Nanobody variants against a Streptomyces helix-turn-helix protein

The target is a helix-turn-helix domain-containing protein from Streptomyces: MSVHLLFAAADLSPRQVTPLQKLALMKIADSADDQTRISTPTLQRIASWAGVSENQADEIVWELAESGLLAVDRHEDEVSYRVFPDGVPSLRHR

The starting nanobody, numbered sequentially along its chain: EVQLVESGGGVVQPGGSLRLSCVASRITVSLTPMAWYRQTPGNQRDWLATIWKTGKLVYADSVKGRFTVSRDNAKNTVYLQMNSLRPEDTALYYCRDERRGYWGQGTLVTVSS

Structure prediction before any mutation:
Amino acid sequence: MSVHLLFAAADLSPRQVTPLQKLALMKIADSADDQTRISTPTLQRIASWAGVSENQADEIVWELAESGLLAVDRHEDEVSYRVFPDGVPSLRHR
Amino acid sequence: EVQLVESGGGVVQPGGSLRLSCVASRITVSLTPMAWYRQTPGNQRDWLATIWKTGKLVYADSVKGRFTVSRDNAKNTVYLQMNSLRPEDTALYYCRDERRGYWGQGTLVTVSS
């Protein structure tokens, strides 16, 4: 859990994220390790937090990845996230 | 099932150019982030470039300025234009649907004199 990353996500402007994108990112940031930025919430937990379906949560996750606020790391059946609500870019995002 | 079929690989001299194609079926390339990777024997696949559904292009530093990604939505195809090729660009080149994790079979590029 990272209070720093959670508040950085909460402070994003309406020009950077929609309300649902912000809620999803806040959940991912809430579950993140403060030093590594790595977060492993289930898609179900993200969806529940944001008040959307799992399909909508999946779409939101990839919108956040495109904008550089999130990196998605897939290995076989495992998904992890790295969260950048404070503007430090992911390795695969620019 | 999703299929990604790369083509356009071959043998080229240093300084030469090649254009790779990735034809997709059962996904729409304009609706998912598509990426190019390459792999040498015994190594992990290296990310090269991504084209996002918005059209945003992102490149690895190692190929920025030499490689260009584009897509043709009517043909459901993503391209990798490779210029100023070097021997270290010799690899098996793959396209990938980044969201779903599907890989193509790869197309071999060999850069040698």

Every structure and effect described here comes from a computed prediction, and none is measured.

1. Problem: Determine whether the K56R, R99K variant retains, exceeds or falls short of the parent sequence's predicted binding. Solution: It falls short. The binder's Arg99, in CDR3, forms salt bridges with target Asp58 and Glu59, rests on Trp62 and hydrogen-bonds through its backbone to Arg74. Lys56, in CDR2, only grazes target Glu66. The variant cannot be placed reliably. Both swaps preserve charge, so shape may matter: lysine lacks arginine's flat, multi-donor tip.

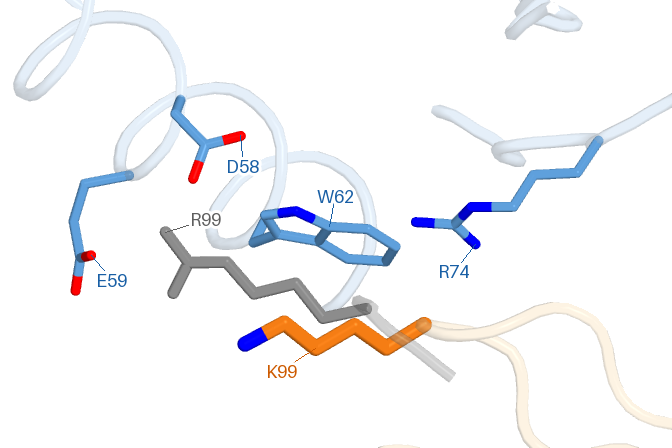
R99K beside target Asp58, Glu59, Trp62 and Arg74, with the old side chain gray, the new one orange and target residues blue. Here and below, any dashes link polar atoms that lie close in one sampled model; the text goes by what most predictions agree on, which may be fewer bonds.

2. Problem: Tell me plainly whether W52F with R99Q is predicted to help or harm binding. Solution: It harms. The binder's Trp52, in CDR2, lies against Ala65 and Glu66 on a target helix, and the variant has no dependable pose. Phenylalanine keeps an aromatic ring, whereas glutamine cannot form Arg99's salt bridges, making R99Q the likelier culprit.

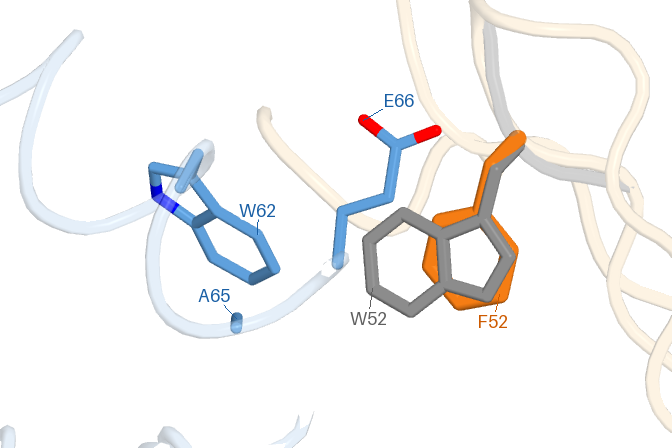
W52F laid onto the parent's pose, with target Trp62, Ala65 and Glu66.

3. Problem: Would you expect the T54V, E98G variant to be a gain or a loss for binding? Solution: Seemingly a loss. The binder's Thr54 touches target Glu66 and hydrogen-bonds to it through both backbone and side chain, while Glu98 just brushes target Trp62 and Arg74. The variant's placement is uncertain. Valine offers the acid nothing polar, and glycine may loosen CDR3; either could be responsible.

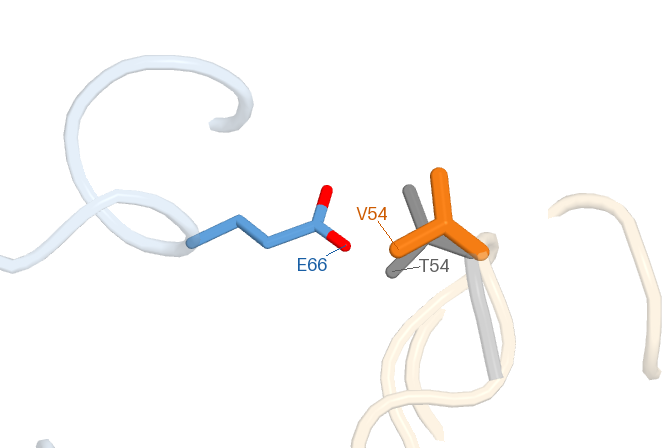
T54V laid onto the parent's pose, with target Glu66.

4. Problem: Is the predicted interaction likely to be reinforced by W52L with T54D? Solution: No, likely undermined. No clear binding mode emerges. Leucine removes the binder's ring from target Ala65 and Glu66, and aspartate puts a negative charge where Thr54 bonds to Glu66. Poorer packing and repulsion are both plausible causes.

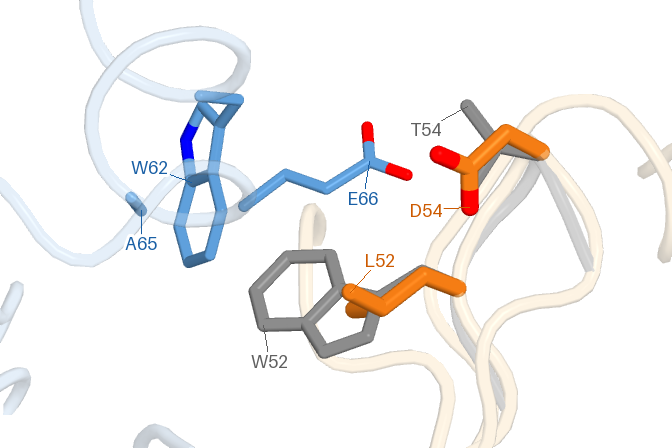
W52L and T54D laid onto the parent's pose, with target Trp62, Ala65 and Glu66.

5. Problem: Is T54I with R99H likely to make the binder stickier in the prediction? Solution: No, likely less sticky. The complex is left unresolved. Isoleucine presents only hydrocarbon to target Glu66, and histidine, shorter than arginine and mostly neutral, is probably a poor partner for target Asp58 and Glu59.

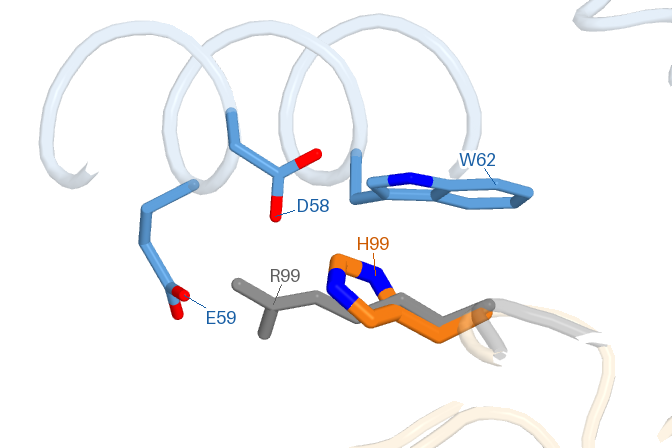
R99H laid onto the parent's pose, with target Asp58, Glu59 and Trp62.

6. Problem: Determine how the W52Y, T54K variant compares with the parent sequence in predicted binding. Solution: It exceeds it and becomes the new parent. The binder's Tyr52 keeps target Ala65 and Glu66 and adds Trp62. Lys54 gives up threonine's side-chain hydrogen bond but retains the backbone bond and packing with Glu66. The backbones of binder Gly55 and Lys56 now bond to Glu66 too, and Lys56 leans against it, although Arg99 loses its salt bridge to target Glu59. The loop's fuller grip on Glu66 may explain the gain, but neither swap can take sole credit.

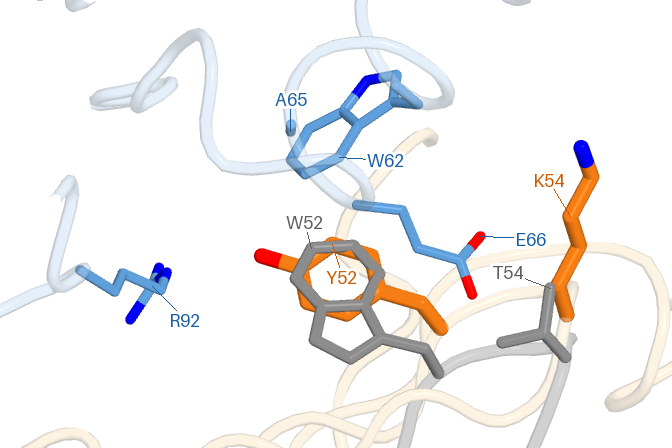
W52Y and T54K with target Trp62, Ala65, Glu66 and Arg92.

7. Problem: Tell me plainly whether K53G with G55I should help or harm modelled binding. Solution: It harms, severely. In the parent, binder Lys53 forms a salt bridge with target Glu59, and Gly55 lends its backbone to Glu66. The variant finds no convincing fit. The first swap deletes a charge pair, and the second may distort a turn that relies on glycine's flexibility.

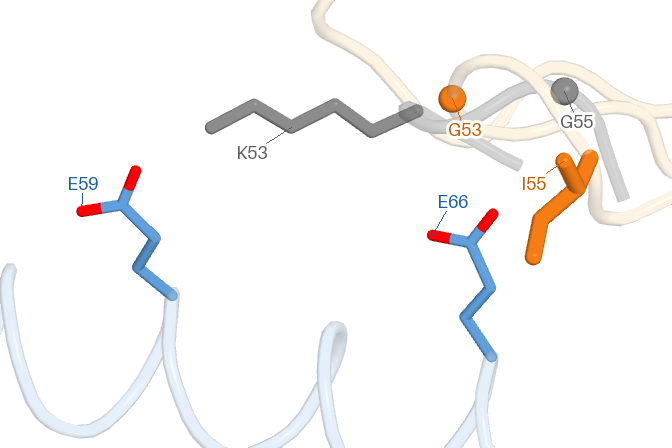
K53G and G55I laid onto the parent's pose, with target Glu59 and Glu66.

8. Problem: In your view, is the Y52Q, G101D variant a predicted gain or loss? Solution: Seemingly a large loss. Its position on the target is uncertain. Glutamine lacks the broad face that binder Tyr52 sets against target Trp62, Ala65 and Glu66. Gly101 has no lasting target contact, but aspartate there might reshape CDR3 or add unwelcome charge near an acidic surface.

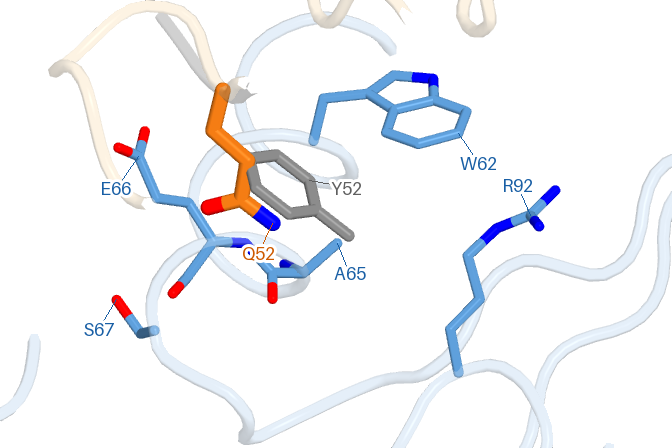
Y52Q laid onto the parent's pose, with target Trp62, Ala65, Glu66, Ser67 and Arg92.

9. Problem: Is the modelled interaction likely to be reinforced by K54N with K56M? Solution: No, likely undermined badly. Both binder lysines lie against target Glu66 and bond to it through their backbones, and Lys56 also bonds to that residue's backbone. No trustworthy pose remains. Backbone donors survive these swaps in principle, so the loss of two positive charges beside an acid is a reasonable suspect.

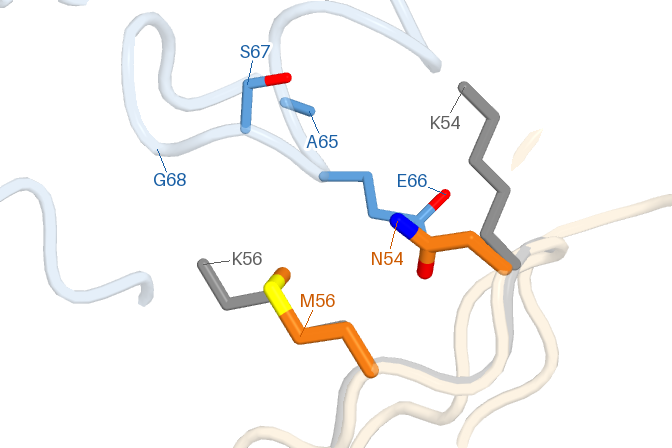
K54N and K56M laid onto the parent's pose, with target Ala65, Glu66, Ser67 and Gly68.

10. Problem: Is T50Y with Y52F predicted to make the binder stickier? Solution: Yes, likely stickier, and both swaps carry forward. The binder's Thr50 scarcely reaches target Arg92, whereas Tyr50 presses on Trp62 and hydrogen-bonds to the backbone of Val72, in a target strand. Phe52 keeps tyrosine's packing partners. Elsewhere, binder Glu98 gains a salt bridge with target Arg74, and framework Gln44 meets target Glu76. The new contacts point to Tyr50, though it is never tested alone.

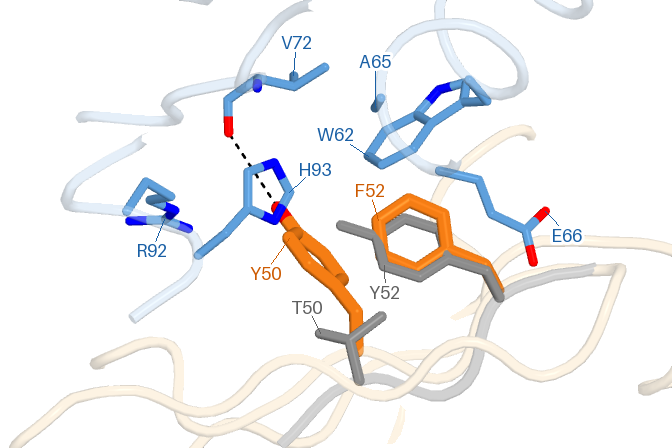
T50Y and Y52F with target Trp62, Ala65, Glu66, Val72, Arg92 and His93.

11. Problem: Determine whether the K56Y, R96E variant retains, exceeds or falls short of the parent's computed binding. Solution: It falls far short. The binder's Arg96 lies against target Arg74 despite their like charges, so glutamate looks attractive on paper, yet the variant cannot be docked with confidence. Tyrosine may disrupt Lys56's hold on target Glu66, or Glu96 may repel the binder's own Glu98. The pair leaves this undecided.

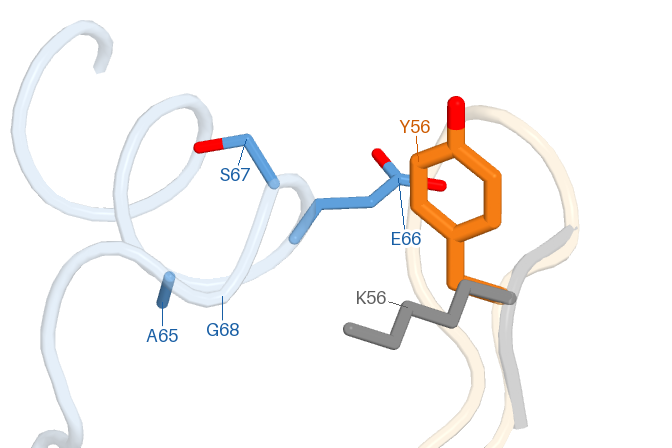
K56Y laid onto the parent's pose, with target Ala65, Glu66, Ser67 and Gly68.

12. Problem: Plainly, does Y59T with R99F help or harm predicted binding? Solution: It harms greatly. The binder's Arg99 now hydrogen-bonds to the side chain and backbone of target Asn55, pairs with Asp58 and lies along Asp58, Glu59 and Trp62. The variant has no settled pose. Phenylalanine cannot supply those polar bonds, and binder Tyr59 makes no persistent target contact, so suspicion falls mainly on R99F.

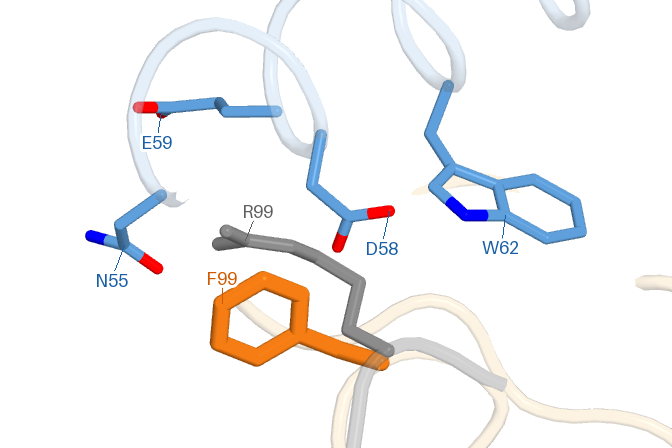
R99F laid onto the parent's pose, with target Asn55, Asp58, Glu59 and Trp62.

13. Problem: Would you expect the T28I variant to be a gain or a loss for binding? Solution: Seemingly a large loss. Neither threonine nor isoleucine at this CDR1 position touches the target consistently, so the contacts do not explain the result. An indirect effect on loop shape is possible.

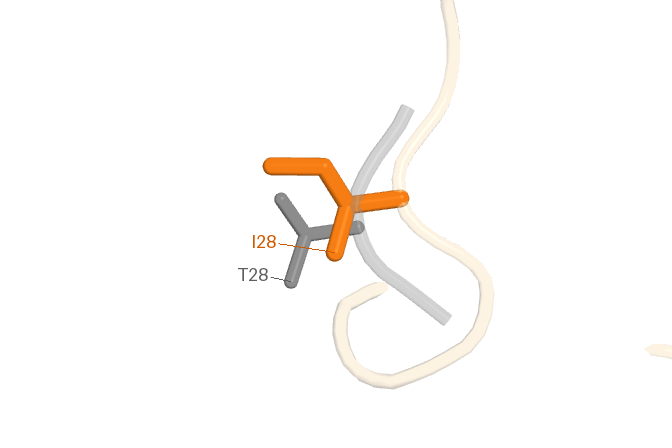
T28I, with no target residue close enough to be drawn.

14. Problem: Is the predicted interaction likely to be reinforced by V58D? Solution: Yes, likely reinforced, and the swap joins the parent sequence. The binder's Val58 merely rests against His93 near the target's C-terminus, while aspartate hydrogen-bonds to it. With target Arg92 and Arg94 on either side of that histidine, an acid plausibly suits this spot.

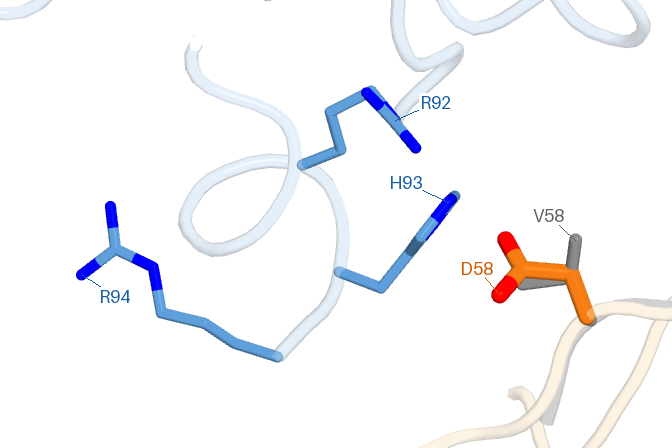
V58D with target Arg92, His93 and Arg94.

15. Problem: Is Y50G with G55N likely to make the modelled binder stickier? Solution: No, likely far less sticky. No reliable arrangement is found. Glycine removes both the ring that binder Tyr50 lays on target Trp62 and the hydroxyl that reaches Val72. Asparagine may also disturb the turn where binder Gly55 bonds to target Glu66.

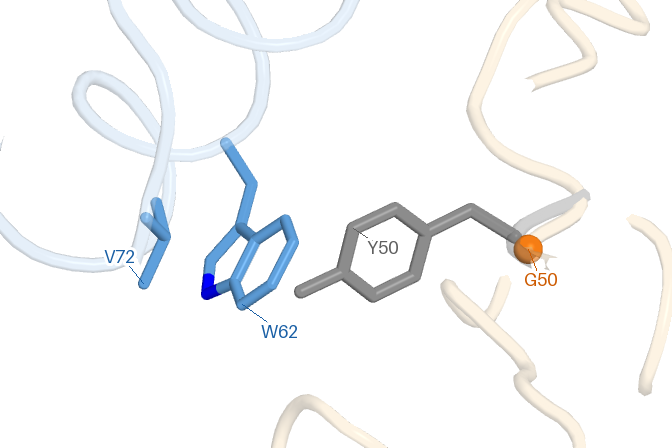
Y50G laid onto the parent's pose, with target Trp62 and Val72.

16. Problem: Determine how the F52Y, L57I variant compares with the parent in predicted binding. Solution: It exceeds it, and both swaps are kept. The binder's Tyr52 covers target Trp62, Ala65 and Glu66 just as phenylalanine does, and neither leucine nor isoleucine at 57 stays in touch with the target. These contacts leave the improvement unexplained.

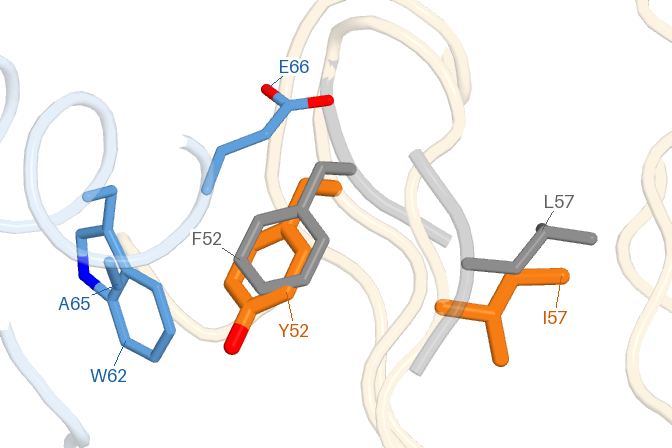
F52Y and L57I with target Trp62, Ala65 and Glu66.

17. Problem: Tell me plainly whether P33A helps or harms computed binding. Solution: Neither, really, and the parent sequence stands. Proline and alanine at this CDR1 position both touch target Trp62, which suggests that a small nonpolar side chain is enough.

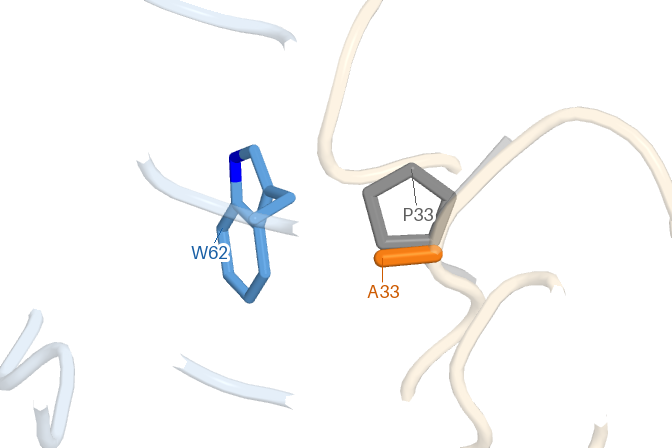
P33A with target Trp62.

The best design carries T50Y, W52Y, T54K, L57I and V58D. It has a confidently modelled interface and is predicted to bind far better than the start.

Its sequence is: EVQLVESGGGVVQPGGSLRLSCVASRITVSLTPMAWYRQTPGNQRDWLAYIYKKGKIDYADSVKGRFTVSRDNAKNTVYLQMNSLRPEDTALYYCRDERRGYWGQGTLVTVSS

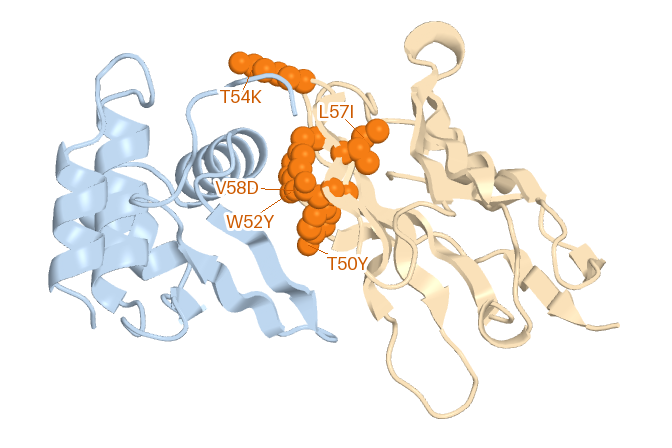
The final complex, with the target pale blue, the binder pale orange and the side chains that differ from the start as orange spheres.

What does this target want? The predictions favor nonpolar cover for its Trp62 and positive charge along the acidic helix around it. On the binder, that means a small residue at 33, tyrosine at 50 to reach the backbone of target Val72, and an aromatic ring at 52, with tyrosine in the best design. Binder Lys53 pairs with target Glu59, the backbone of Lys54, Gly55 and Lys56 holds Glu66, and Arg99 engages Asn55 and Asp58.

Acids are favored where the target turns basic. Binder Glu98 pairs with target Arg74, and aspartate at binder position 58 helps on its own, although its bond to His93 is not among the final design's main contacts. Binder Arg96 also rests on Arg74, and Gln44 meets target His75 and Glu76.

The predictions discourage replacing binder Arg99, removing the rings at 50 or 52, enlarging Gly55, stripping the CDR2 lysines, or putting an acidic or branched hydrophobic residue at 54. All of those warnings rest on paired swaps, so individual blame is an inference. T28I is disfavored by itself, a reminder that a position away from the interface is not necessarily free to change.